# Mutating an antibody Fv against a Brevibacillus phage ABA sandwich domain-containing protein

The target is a phage ABA sandwich domain-containing protein from Brevibacillus.

Target sequence: MTEQQIIETLATKVMGWEKRDLQELDYWYHDGKVICRRGNWNPLQNKADAWMIVKKLEQEFDAVCLMKEGEEWRFYVGRYDADEYEATAPTAQEAICNVAIKAVEATE

Starting Fv, numbered sequentially along each chain: VH: DVQLQESGPSLVKPSQTLSLTCSVTGDSITSDQWSWIRKFPGNRLEYMGYVTYSGKAYYNPSLKSRISITRDTSKNQYYLDLNSVTTEDTATYYCANRPGSYWGQGTLVTVSA VL: DIVLTQSPATLSVTPGNSVSLSCRASQSNENNLHWYQQKSHESPRLLIKYGTMRRSGIPSRFRGRGRGTRFRLSINSVETEDFGMYFCQQYEGTLSTFGGGTKLEIK

Structure prediction before any mutation:
């Protein structure tokens, strides 16, 4: 997947947001509210954006763990007696996004 | 179906270097982190260190001047070198992925004159 | 450095009874605590990840509990195949340590 495809999957499949264009401007929308300009949300690079994904996953999983391991980060989510997803990456944001993508792809 | 197997000498003389190989099948060693763990007589386990996805290694501080963990991605193997061994290094040596879901069967290494 | 203290050192039980094994960490570490079983002449077998998450294929009689510094492994209705050593393990950054173990033996 390209970076753009990853961001769009996370916005739509994890956050439940939808695309909306208004007066030639591009937005993410949810529950009738503008969330942000689509280009201003990048959880692969921005820590606050990635943390929005963590908060969403905390609502869906029984265990959510983020760990720093030297120059790498590990992120884990799991449901009791069911599925789990884990990834390691150079940044916390990438580890979080990689796990979220694994979780969404497993349900498709 | 990831499998790990330790190989190397079962007897090493004091002051020599203990060298072990872990052969990994069923997955690429670049897709996980890989550890060495040893079990002493008396059932005490010690985590020795690991090598990352990129080949960087991290070591237990108690061993850091004596230990080297390296890998060869073309052979899908990783290695333990432990320098200047003494009889206190006599143990069963295990390779394992760092999360601990796959282990080798272990190899007993005795350090004796 | 996190020190893991396991108790009791030895636990004798009649098959069919339930037991609880303790692992205490000297410092809290985000539930990065894991449980292993090791039978004689076998490699360690991962049972529980992250304090409570039973690995696929592990019987449901094994249950992990706890958070912070106090963790327990319960075995409901112990079976003869359950006898052996049990270790807890914790990660802290690039470091990892094991507890001293609990031997589960037949009474």

All structures and binding effects described here are computed, and none has been measured.

## VL CDR2 and the adjoining framework

The first design carries VL K49I, and computed binding goes down sharply. In the starting Fv, this framework lysine forms salt bridges with target E84 and E86. Isoleucine offers those carboxylates no countercharge, a likely reason for the drop, although the mutant cannot be placed reliably on the target. The starting Fv remains the current lead.

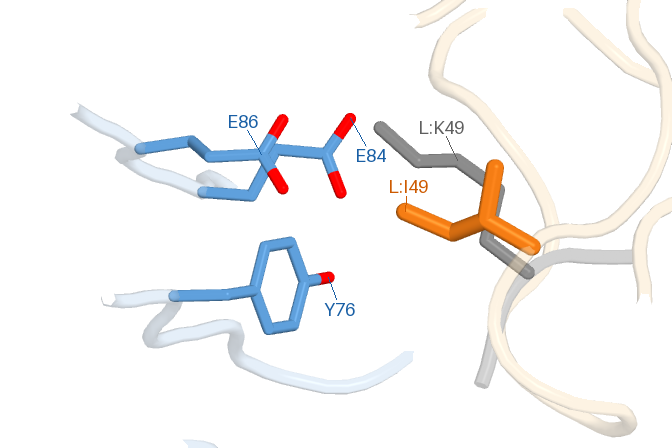
VL K49I beside target Y76, E84 and E86, with the old side chain gray, the new one orange and target residues blue. The close-ups each come from a single predicted structure, whose polar contacts are dashed; the text goes by what most predictions agree on, which may be fewer bonds.

With VL Y50L + VL M53A, the Fv is predicted to bind far worse. VL Y50 lies against target C65, M67 and Y76 and hydrogen-bonds to E86, while VL M53 covers target A63, Y76, G78, R79 and Y80. Smaller side chains probably leave this surface poorly covered, but the mutant's binding geometry is uncertain and neither mutation can be blamed alone.

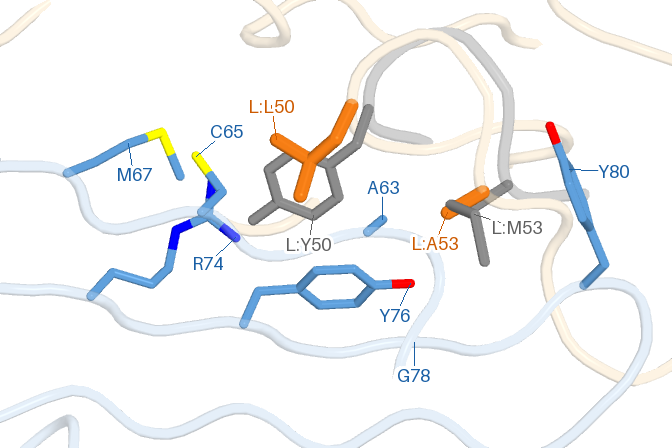
VL Y50L + VL M53A among target A63, C65, M67, R74, Y76, G78 and Y80.

VL Y50H + VL R54G sends computed binding steeply down. Histidine has a smaller ring than tyrosine, and glycine removes the side chain that forms a salt bridge with target D81. Either change could matter, and no dependable model of the complex emerges.

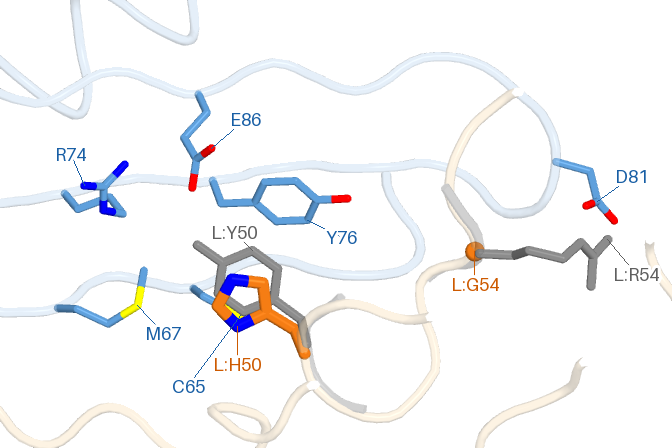
VL Y50H + VL R54G, overlaid on the earlier pose, with target C65, M67, R74, Y76, D81 and E86.

## VH CDR3 and CDR2

The VH R98I design is predicted to bind worse. The arginine pairs with target E69 but also sits near the positive charge of target R74. Isoleucine removes both the attraction and the repulsion, and its backbone hydrogen-bonds to R74. Elsewhere, VH Q33 loses its hydrogen bonds to target E72 and R74, and VH T52 stops packing against E72. These losses apparently outweigh the gains, which include a contact between VL N31 and target C65.

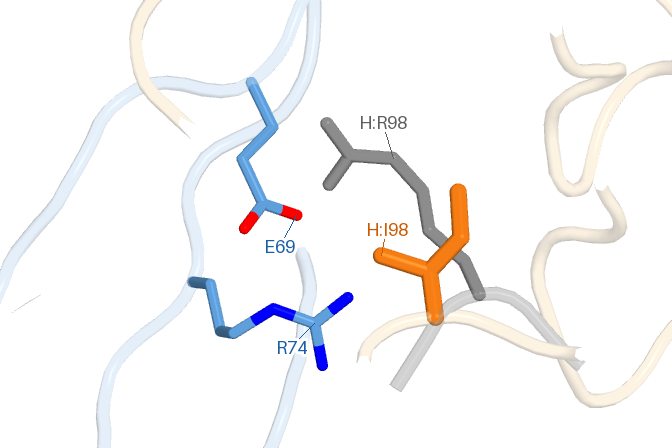
VH R98I near target E69 and R74.

For VH Y53T, computed binding goes up. The tyrosine only rests against target E72. Threonine keeps that contact and adds two hydrogen bonds to E72, one through its backbone and one through its side chain. A hydroxyl close to the main chain seems to suit this glutamate, even though VH Y58 loses a hydrogen bond to the backbone of target E71. This design becomes the current lead.

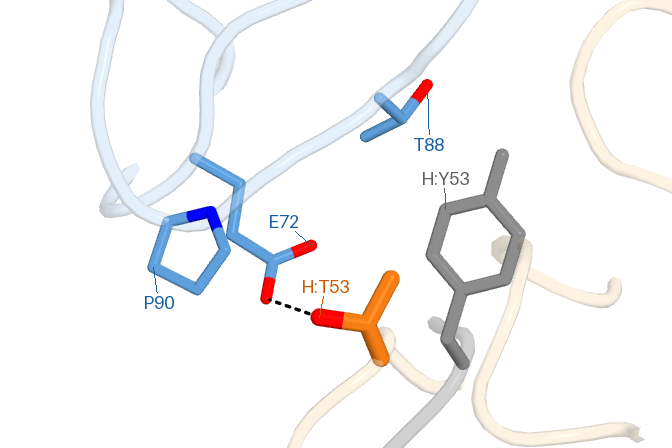
VH Y53T with target E72, T88 and P90.

## The CDR2 regions of both chains

Adding VH Y58F + VL K49E gives a design predicted to bind much worse, with no trustworthy bound pose. In the current lead, VH Y58 only grazes target G70 and E71, whereas VL K49 contacts target Y76 and pairs with E86. Placing a negative charge beside target E84 and E86 is a plausible cause, but the effect of removing the tyrosine hydroxyl cannot be separated from it.

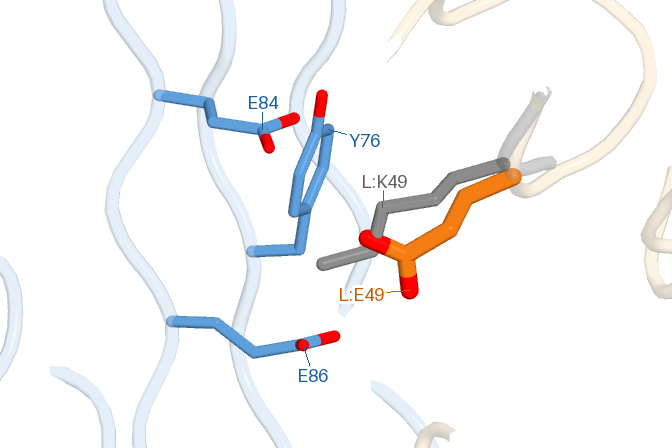
VL K49E, overlaid on the earlier pose, beside target Y76, E84 and E86.

VL M53F takes computed binding down. Phenylalanine retains target A63 and Y80 and reaches D62, but gives up Y76, G78 and R79. Flexible methionine may follow this surface better than a rigid ring. The decline comes despite new hydrogen bonds from VL N32 and VL Y50 to target R74, a contact between VH P99 and target E86, and relief of the like-charge approach between VH R98 and R74.

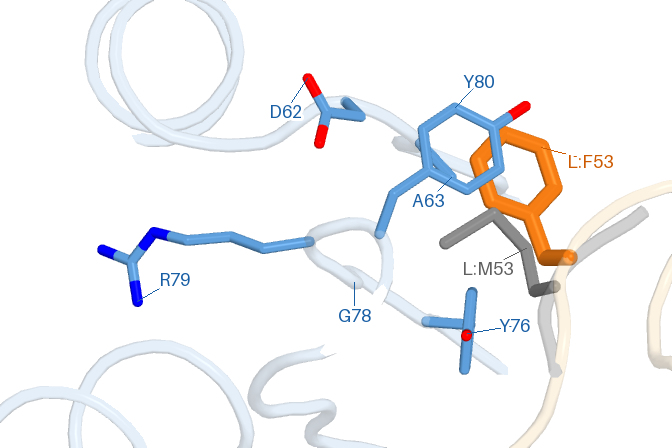
VL M53F among target D62, A63, Y76, G78, R79 and Y80.

## Around the target's loop at G70 and E71

The combination VH T52R + VL Y91R is predicted to bind far worse. VH T52 sits against target E72, and VL Y91 brushes target E69. Arginines might seem natural partners for these glutamates, but a long side chain also needs room and the right orientation. With no reliable structure for this design, the contacts cannot say what causes the drop.

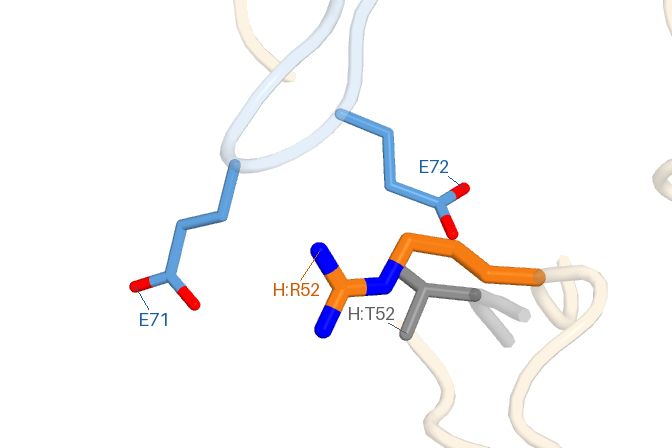
VH T52R beside target E71 and E72.

VH Y50K leaves computed binding about unchanged. Both tyrosine and lysine make only marginal contact with target E69, so the added charge finds no salt bridge. VH D32 gains one with target R74, and VH R98 packs against R74, without evident net benefit. The mutation is not carried forward.

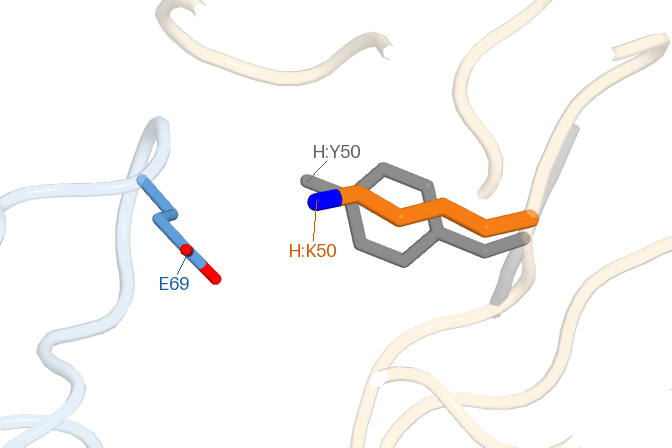
VH Y50K near target E69.

With VL T94E, computed binding goes down. Threonine skims target E69 and G70, and glutamate packs more closely against G70. Bringing another carboxylate toward this acidic stretch may cost more than the packing returns.

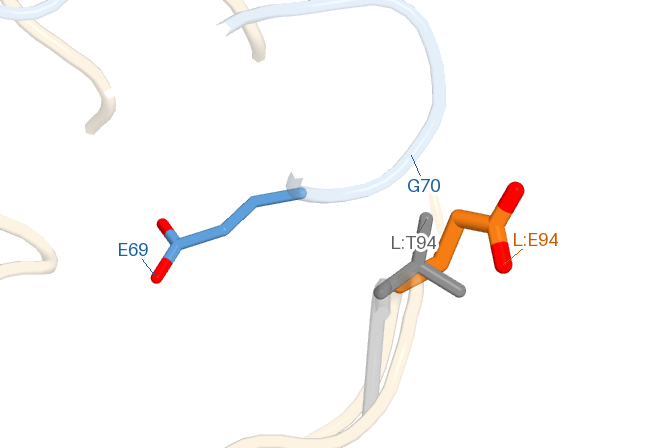
VL T94E beside target E69 and G70.

The VH T52S design is predicted to bind better. Removing a methyl group reduces packing against target E72 to a light touch, so the benefit probably arises nearby. VH Q33 gains a hydrogen bond to target E69, VH Y58 settles against target G70, and the charge of VH R98 no longer lies close to target R74. Two packing contacts are lost, VH Q33 with target T88 and VH K56 with target E71. Serine may give its neighbors room to adjust. The current lead now carries VH T52S + VH Y53T.

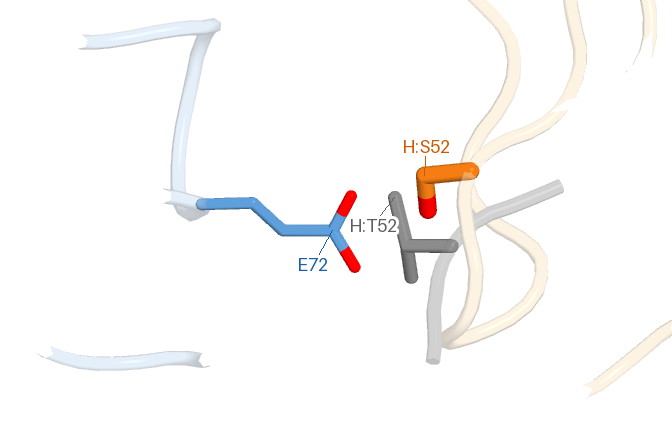
VH T52S next to target E72.

VH Y58K brings computed binding down by a large margin. The ring lies on target G70, whereas lysine scarcely reaches target E71. Glycine leaves its backbone accessible, and a flat ring probably covers it better than a flexible charged chain. VH Q33 also loses hydrogen bonds to target E69 and R74. New contacts, including a backbone hydrogen bond between VL G93 and G70, do not compensate.

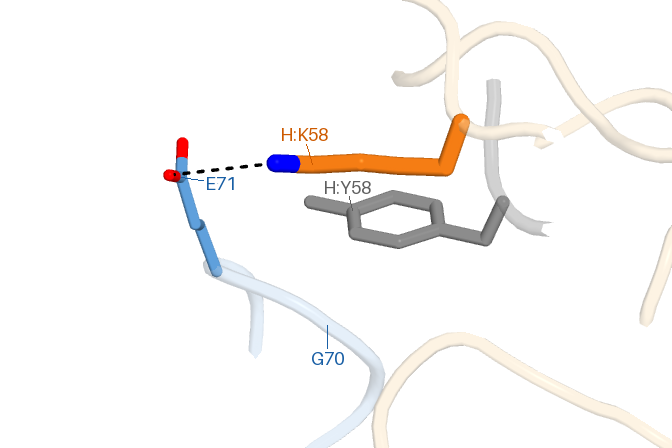
VH Y58K beside target G70 and E71.

With VH Y50D + VH T53E, the Fv is predicted to bind much worse. The aspartate loses even the tyrosine's faint contact with target E69. The glutamate gives up threonine's hydrogen bonds to target E72 and puts a like charge beside it, although it packs against and hydrogen-bonds to target T88. The bond from VH Q33 to E72 and the bridge from VL K49 to target E86 also disappear. Repulsion is a reasonable explanation, but neither mutation is tested alone.

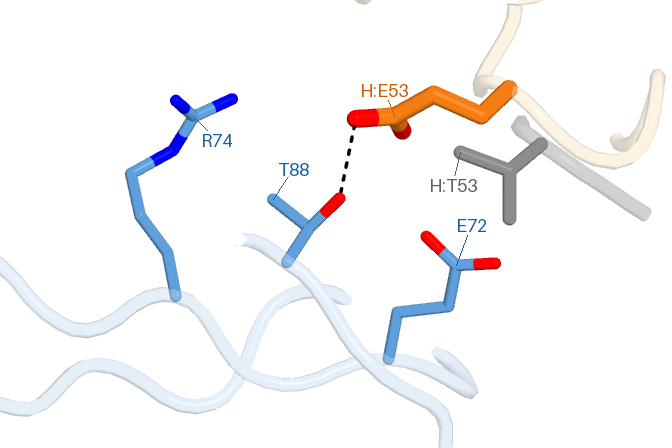
VH T53E with target E72, R74 and T88.

For VH D32R + VL G93N, computed binding goes up. VH D32 is at the edge of contact with target R74, and the arginine finds no stable partner. VL G93 only brushes target K68 and E69, while asparagine hydrogen-bonds to the backbone of target G70. Further hydrogen bonds link the VH R98 backbone to R74 and VL N31 to the backbone of target V64. Against this, VL K49 loses its bridge to target E86, and the charges of VH R98 and R74 draw close again. The asparagine provides the more visible explanation, but the credit belongs to the pair. Both mutations join the current lead.

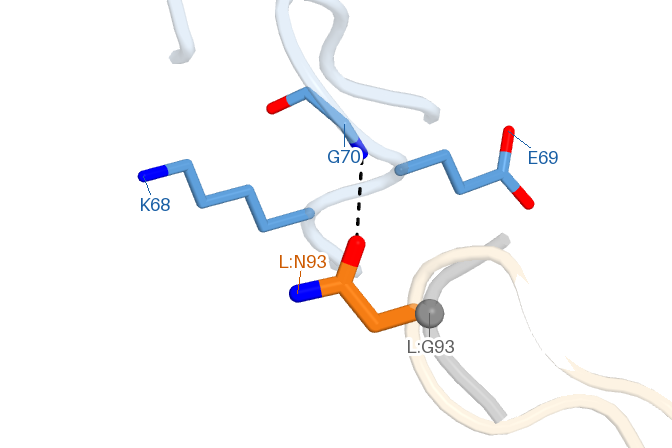
VL G93N near target K68, E69 and G70.

The VH Y58L design is predicted to bind far worse. In the current lead, the tyrosine covers target G70 and hydrogen-bonds to the backbone of E71. Leucine hardly meets G70, and VL N93 loses its hydrogen bond there too. Hydrophobicity alone appears insufficient at this position.

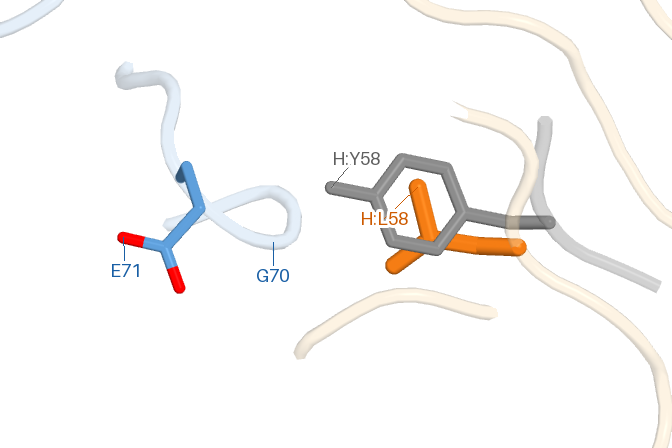
VH Y58L beside target G70 and E71.

With VH Y58Q, computed binding goes down sharply. Glutamine can form hydrogen bonds, yet it holds neither of the tyrosine's contacts and makes no lasting one of its own. Target M67 also trades its contact with VL Y50 for one with VL Y91. Together with lysine and leucine, this suggests that the site depends on tyrosine's shape and reach.

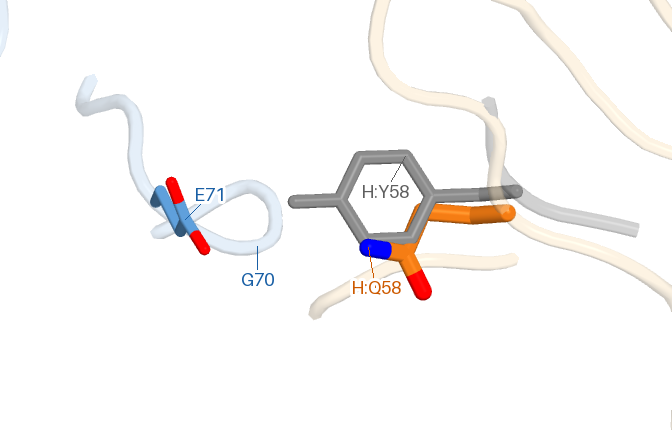
VH Y58Q beside target G70 and E71.

## The whole interface

The best design carries VH D32R + VH T52S + VH Y53T + VL G93N. It is predicted to bind far better than the starting Fv, and its interface is modelled with confidence.

Final sequences: VH: DVQLQESGPSLVKPSQTLSLTCSVTGDSITSRQWSWIRKFPGNRLEYMGYVSTSGKAYYNPSLKSRISITRDTSKNQYYLDLNSVTTEDTATYYCANRPGSYWGQGTLVTVSA VL: DIVLTQSPATLSVTPGNSVSLSCRASQSNENNLHWYQQKSHESPRLLIKYGTMRRSGIPSRFRGRGRGTRFRLSINSVETEDFGMYFCQQYENTLSTFGGGTKLEIK

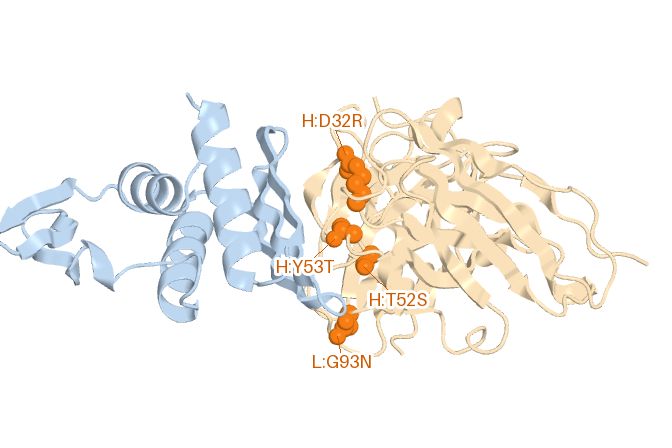
The final complex, with the target pale blue, the binder pale orange and side chains that differ from the start as orange spheres.

On the target's strands, the predictions favor the starting VL residues. Tyrosine at VL 50 covers target C65, M67 and Y76 and hydrogen-bonds to E86, and flexible methionine at VL 53 spans the patch formed by target A63, Y76 and G78 to Y80. Positive side chains at VL 49 and VL 54 meet target E84 and D81, respectively. The evidence for VL 50 and VL 54 rests on contacts and paired mutations only.

Around target E69 to E72, the predictions favor compact polar residues and one aromatic ring: serine at VH 52, threonine at VH 53 bonding to E72, and tyrosine at VH 58 over G70. VH R98 supplies a salt bridge to E69, and VH Q33, never mutated, hydrogen-bonds to target E69, E72 and R74. Asparagine at VL 93 reaches the G70 backbone and is favored in combination with arginine at VH 32.

The predictions argue against adding acidic residues near the target's glutamates, trimming the VL CDR2 side chains, and replacing the VH Y58 ring. Positive charge is no general remedy on this acidic surface either: the charges with the clearest modelled value are those already placed to form salt bridges.